The target is tubulin-specific chaperone A from the fungus Hymenoscyphus. The site is a helical surface where tyrosines and aliphatic side chains lie between basic residues and an acidic patch.

Target sequence: MSTPSSTPASQSTNTQTPLQIAEAKMKAAGSKQLEIRYRNWVLAQPKLNEVRQDMKDIYEHMRPLITKYNKAVDEKDEAIAKEAGKEIYHLELHLDHLNQLVNESIPEQNWKEEYDADQEILNAFEEMSALKESST

The binder is a 116-residue nanobody, starting from: EVQLQASGGGLVQAGGSLRLSCAASRSTFGAFGSGWYRQAPGKQRELVASILFTGRTNYPDSVKGRFAISRDNAENTVYLQMNSLKPEDTAVYYCNTNYGFDEEFWGQGTQVTVSS

Computed backbone of the complex, before any changes:
Amino acid sequence: MSTPSSTPASQSTNTQTPLQIAEAKMKAAGSKQLEIRYRNWVLAQPKLNEVRQDMKDIYEHMRPLITKYNKAVDEKDEAIAKEAGKEIYHLELHLDHLNQLVNESIPEQNWKEEYDADQEILNAFEEMSALKESST
Amino acid sequence: EVQLQASGGGLVQAGGSLRLSCAASRSTFGAFGSGWYRQAPGKQRELVASILFTGRTNYPDSVKGRFAISRDNAENTVYLQMNSLKPEDTAVYYCNTNYGFDEEFWGQGTQVTVSS
């Protein structure tokens, strides 16, 4: 196994196979994408604090309704399943509206950064797939 | 941690069809919903289909009537059927599944290229 590179570069080392290098690139690209999504949320947050809290409250209300719905379906209790499903449906409509408000608040320039990060993930995945195929 | 694997992209002539798949490593029973998004170079990522817990679906006008989202919770897989494809549908397509307020997971993209 070769020794590490003479630089503190985080992208490759002398002990990694080509597949391990591709996997590290994919992980790093995924971390970059998460950072960009988090920053987009931060940039929108002063405008959407109430929307964010409303969304969280809705998810907290939906969780037990989904559990109730699934249990009613398993027990073939059509009346309870229908009632829980109706409540979930109305909360879903509310979430759709809130999601639209959040998406419209993300600054336009940030979608290019998301696109570039997603392309890095796709490139790393394609590189990993090619390496796995060549090893057969 | 949840991994989503998108597949089914490729090169197709205008008027053709493709079916994308998104397999999740975690059960999709109880998930709040799943979606397909696309992004072309120089454009904003856009939703092209969603399916929610109750089975309600949403599509933008640009694909309505041509694209259909479906799911198979027994296989933990979400599908996108794309018919009557046009060159403007060329993009990287991404899937996601939402398990909670901070539990949204994304697949890697799959390239769809529609030639005229």
């Amino acid at each position: 196994m070769s020794t590490p590179s003479s630089t503190p570069a985080s992208q490759s080392t002398n002990t990694q196979t080509p597949l391990q290098i591709a996997e590290a690139k994919m992980k790093a690209a995924g971390s970059k994408q998460l950072e960009i999504r988090y920053r987009n949320w931060v940039l929108a947050q002063p405008k959407l604090n109430e929307v964010r809290q409303d969304m969280k409250d809705i998810y907290e209300h939906m969780r037990p309704l989904i559990t109730k719905y699934n249990k009613a379906v398993d027990e073939k209790d059509e009346a309870i399943a229908k009632e829980a499903g109706k409540e979930i449906y109305h909360l879903e409509l509310h979430l759709d509206h809130l999601n639209q408000l959040v998406n419209e608040s993300i600054p336009e320039q940030n979608w290019k950064e998301e696109y570039d990060a997603d392309q890095e993930i796709l490139n790393a995945f394609e590189e990993m797939s090619a390496l796995k195929e060549s090893s057969t | 941690e949840v991994q989503l694997q998108a597949s089914g992209g490729g090169l197709v002539q205008a008027g053709g069809s493709l079916r994308l798949s998104c397999a999740a490593s975690r059960s999709t029973f109880g998930a709040f919903g799943s979606g397909w998004y696309r992004q072309a170079p120089g454009k904003q990522r856009e939703l092209v289909a969603s399916i929610l817990f109750t089975g309600r679906t949403n599509y933008p006008d640009s694909v309505k009537g041509r694209f259909a989202i479906s799911r198979d919770n027994a296989e933990n897989t979400v599908y996108l059927q794309m018919n009557s494809l046009k060159p403007e549908d060329t993009a990287v397509y991404y899937c996601n599944t939402n398990y909670g307020f901070d539990e949204e997971f994304w697949g890697q993209g799959t390239q769809v290229t529609v030639s005229s």

All structures and binding effects here are inferred by computation rather than observed. Numbering runs sequentially along each chain, not by an antibody scheme. Mutations are always in the binder, and each variant is compared with the template, the best design so far.

## Variant 1

Does Phe32Pro + Phe53Leu + Phe101Tyr do anything to binding? Yes, it is predicted to weaken it greatly. In the template, CDR1's Phe32 rests against target Tyr59, Met62, Arg63 and Ile66; CDR2's Phe53 against target Ile66, Tyr69 and Ile88; and CDR3's Phe101 against target Arg52, Met55, Lys56 and Tyr59. The variant cannot be placed reliably, and no single mutation can be blamed.

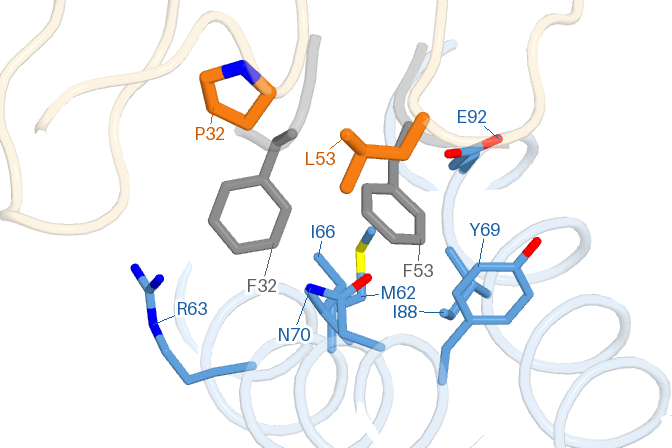
Phe53Leu and Phe32Pro, overlaid on the template's pose near target Met62, Ile66 and Tyr69, with old side chains gray, new ones orange and target residues blue. Only one of the repeated predictions is pictured each time, with dashes for its possible hydrogen bonds; the text follows the consensus of the predictions, so the two can differ.

## Variant 2

Does Asn98Phe + Glu103Tyr in CDR3 hurt or help? It hurts predicted binding. Asn98 packs against and hydrogen-bonds to target Tyr59, whereas phenylalanine only grazes it. Binder position 103 makes no steady contact either way.

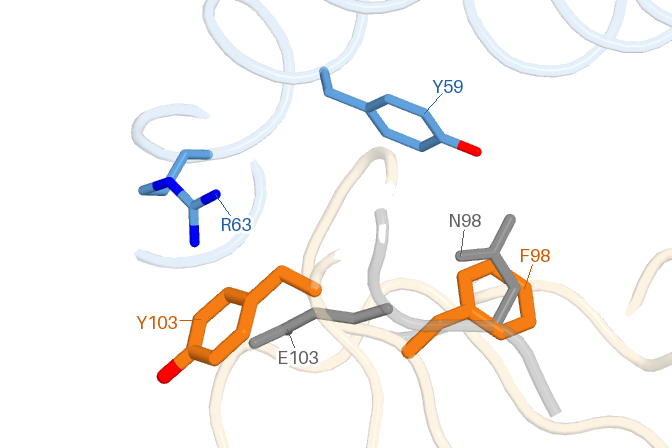
Asn98Phe and Glu103Tyr, with target Tyr59 and Arg63.

## Variant 3

Would Arg56Phe + Glu103Ile + Glu104Asp bind better or worse than the template? Far worse, by prediction, with no dependable pose. CDR2's Arg56 lies against target Tyr89 and Leu93 and forms a salt bridge with target Asp96, which phenylalanine cannot do. The two CDR3 glutamates have no steady contacts to lose, making Arg56Phe the likeliest cause.

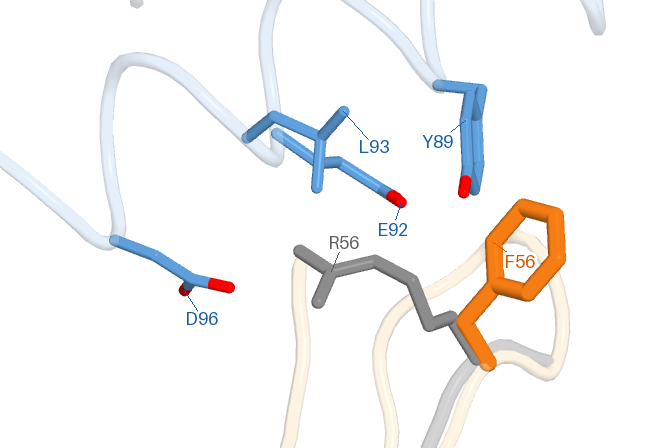
Arg56Phe, overlaid on the template's pose near target Tyr89, Glu92, Leu93 and Asp96.

## Variant 4

What happens to binding with Leu52Arg? It is predicted to improve. This CDR2 position keeps its packing against target Glu92 and adds a salt bridge to target Asp96, so positive charge appears to suit the acidic patch. Salt bridges also form from binder Arg56 to target Glu92 and from binder Asp102 to the target's own Arg52. This becomes the template.

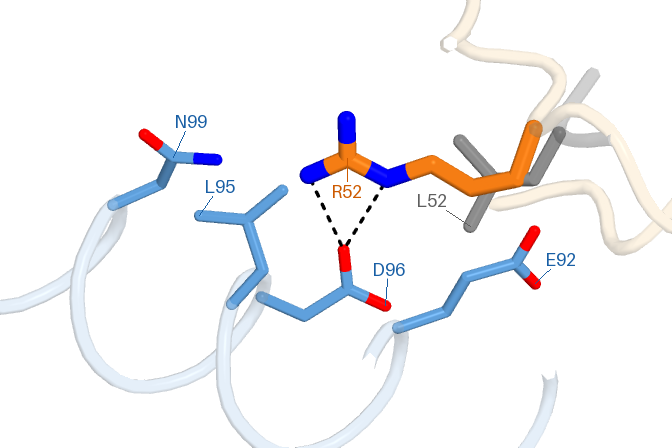
Leu52Arg, with target Glu92 and Asp96.

## Variant 5

Does Arg52Lys + Thr54Arg affect binding at all? Yes, modelled binding weakens. Lysine keeps the contacts of binder Arg52. At CDR2 position 54, however, threonine's hydrogen bonds to target Glu92 give way to arginine's bonds to target Tyr69 and Gly85. Binder Phe53 also loses its backbone bond to that glutamate. Disrupting this network probably explains the decline, though neither mutation is tested alone.

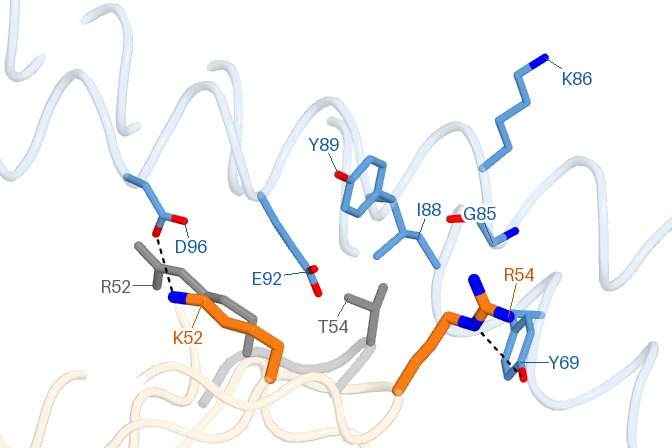
Thr54Arg and Arg52Lys, with target Tyr69, Gly85, Glu92 and Asp96.

## Variant 6

Does Phe101Arg help or hurt? It hurts predicted binding badly. The ring's packing against target Arg52, Met55, Lys56 and Tyr59 is exchanged for a salt bridge with target Glu60, and binder Asp102 loses its bridge. A charge pair seems a poor substitute for covering that surface.

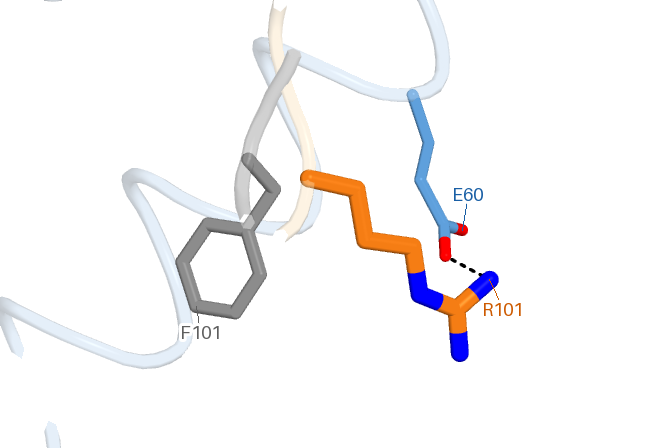
Phe101Arg near target Glu60, with the template overlaid on the new pose.

## Variant 7

Would Phe29Leu + Gly33Ser in CDR1 bind better or worse? Better, as computed. Leu29 still sits against target Asn70 and adds a backbone hydrogen bond to it, while position 33 remains without a steady partner. The pose shifts: binder Thr54 gains contact with target Tyr89, while framework Gln39 loses its contacts and binder Asp102 its salt bridge. Credit cannot be divided, and both mutations enter the template.

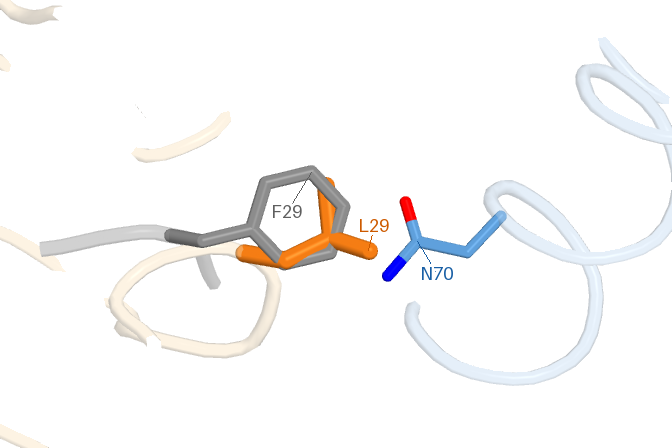
Phe29Leu, with target Asn70.

## Variant 8

What happens if we go with Gly100Leu? Predicted binding gets much weaker. Leucine presses against target Tyr59, which glycine only brushes, but the pose shifts and binder Asn98 loses its hydrogen bond to that tyrosine. CDR3 may need glycine's small size or flexibility here.

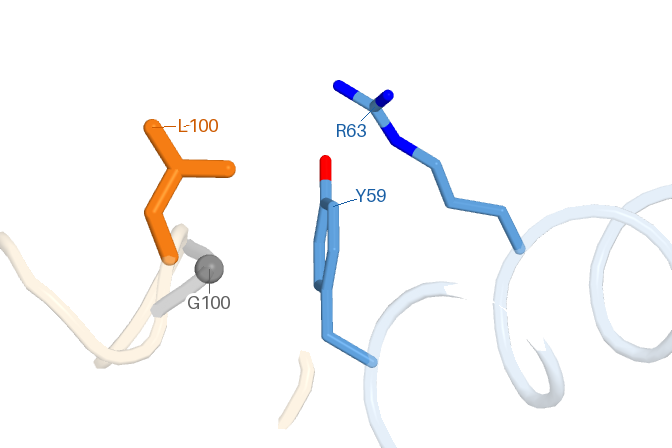
Gly100Leu near target Tyr59 and Arg63, with the template overlaid on the new pose.

## Variant 9

Does Leu29Tyr + Arg56Lys change binding? Yes, it is expected to weaken it sharply. Tyr29 touches target Asn70 but loses the backbone bond. Lys56 hardly reaches target Tyr89 and Asp96, and arginine's salt bridges to target Glu92 and Asp96 vanish. Charge alone may not replace arginine's reach and forked tip, although either mutation could contribute.

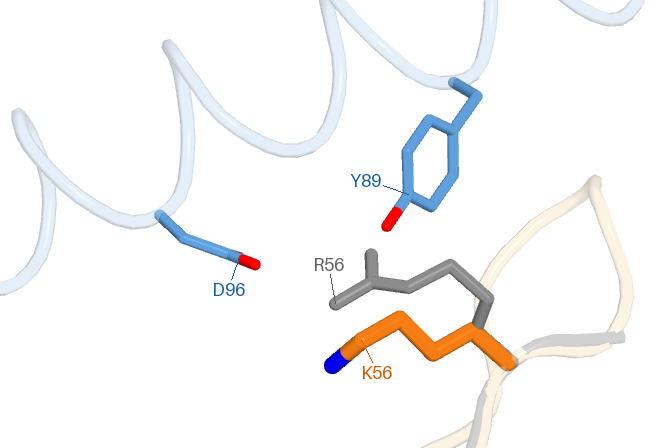
Arg56Lys near target Tyr89 and Asp96, with the template overlaid on the new pose.

## Variant 10

Does Leu29Ser + Gly30Asp + Asn98Arg hurt or help? It helps, according to the prediction. Ser29 retains the backbone bond to target Asn70. Asp30 adds a hydrogen bond to that asparagine while keeping a backbone bond to target Arg63. Arg98 lies against target Tyr59 instead of hydrogen-bonding to it, so that bond appears dispensable. All three mutations carry forward, their separate effects unknown.

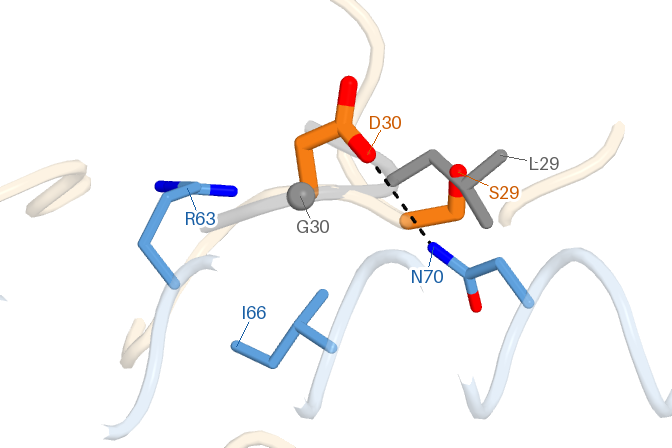
Gly30Asp and Leu29Ser, with target Arg63, Ile66 and Asn70.

## Variant 11

Would Phe32Pro + Asn58Lys bind better or worse than the template? Neither; predicted binding is about the same. Proline keeps contact with target Tyr59 and Ile66 but not Met62 or Arg63, and binder position 58 has no steady partner. Target Arg63 loses backbone bonds from binder Asp30 and Tyr99 but gains a salt bridge with binder Glu103, which may compensate. The template stays.

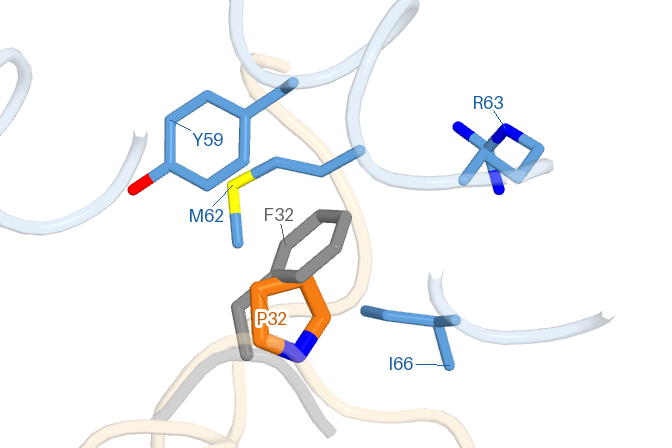
Phe32Pro, with target Tyr59, Met62, Arg63 and Ile66.

## Variant 12

What does Ser29Ile + Arg56Thr + Gly100Arg do to binding? It weakens it in the model. Ile29 loses the backbone bond to target Asn70, Thr56 gives up the salt bridges to target Glu92 and Asp96, and Arg100 finds no lasting contact. Binder Asp30 trades its bond to target Asn70 for a salt bridge with target Arg63, apparently too little to offset the losses.

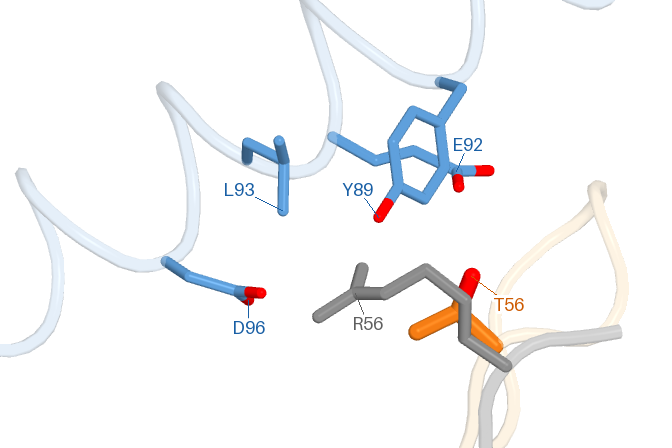
Arg56Thr, with target Tyr89, Glu92 and Asp96.

## Variant 13

Does Asn58Lys + Phe101Tyr do anything to binding? Not really; it is predicted to be neutral. Binder position 58 again has no steady contact. Tyrosine preserves the ring's packing against target Met55, Lys56 and Tyr59, losing only target Arg52. Neither mutation is kept.

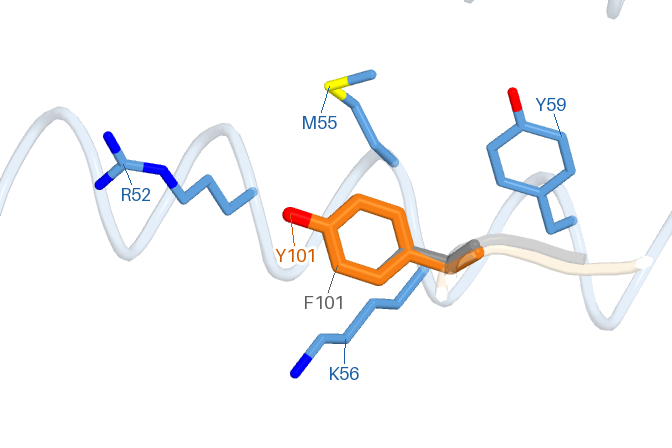
Phe101Tyr, with target Arg52, Met55, Lys56 and Tyr59.

## Variant 14

Does Phe101Tyr alone hurt or help? Neither, as computed. The ring again covers target Met55, Lys56 and Tyr59. Set beside Phe101Arg, this suggests that aromatic packing matters and an added hydroxyl is tolerated. The template keeps phenylalanine.

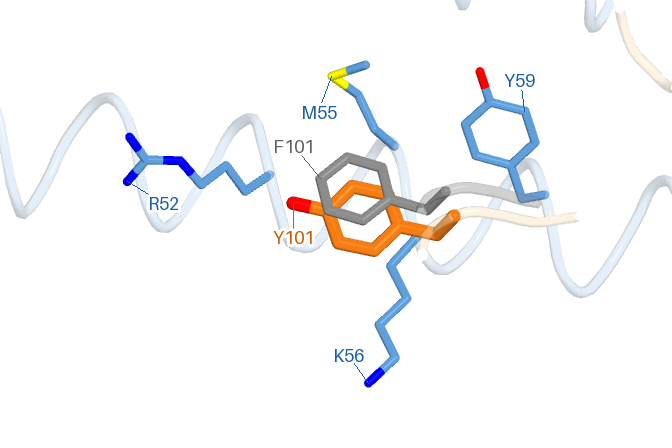
Phe101Tyr beside target Arg52, Met55, Lys56 and Tyr59.

## Variant 15

What happens with Asn58Lys alone? Predicted binding is roughly unchanged. Neither side chain at this CDR2 position engages the target steadily, which probably explains the tolerance. The template stays.

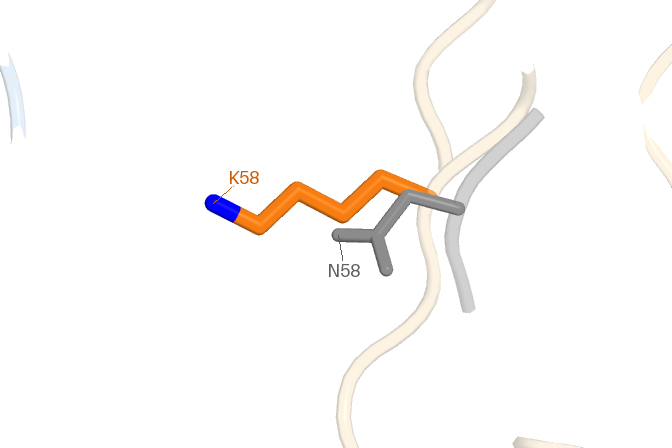
Asn58Lys, with no target residue close enough to draw.

## What the target wants

The best design is variant 10, which carries Phe29Ser + Gly30Asp + Gly33Ser + Leu52Arg + Asn98Arg relative to the start. It is predicted to bind far better than the starting nanobody, and its interface is modelled with confidence.

Final sequence: EVQLQASGGGLVQAGGSLRLSCAASRSTSDAFSSGWYRQAPGKQRELVASIRFTGRTNYPDSVKGRFAISRDNAENTVYLQMNSLKPEDTAVYYCNTRYGFDEEFWGQGTQVTVSS

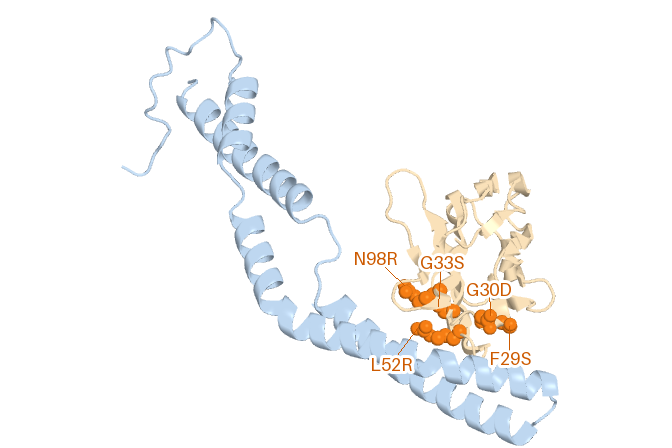
The final complex, with the target pale blue, the binder pale orange and side chains that differ from the start as orange spheres.

The predictions favor arginines at binder positions 52 and 56, facing target Glu92 and Asp96, with binder Thr54 hydrogen-bonding to that glutamate. They favor an aromatic ring at binder position 101, against target Met55, Lys56 and Tyr59. Binder Phe32 and Phe53 cover the surface around target Ile66. Proline at 32 is tolerated in a later template, which casts suspicion on Phe53Leu in variant 1 without isolating it. Small polar residues at binder positions 29 and 30, bonding to target Asn70 and Arg63, are favored as a group with binder Arg98 against target Tyr59.

The predictions argue against arginine at binder position 101 and bulky replacements for binder Gly100. Replacing binder Thr54 or Arg56 also looks unfavorable, even with lysine at 56, although that evidence comes only from combined mutations.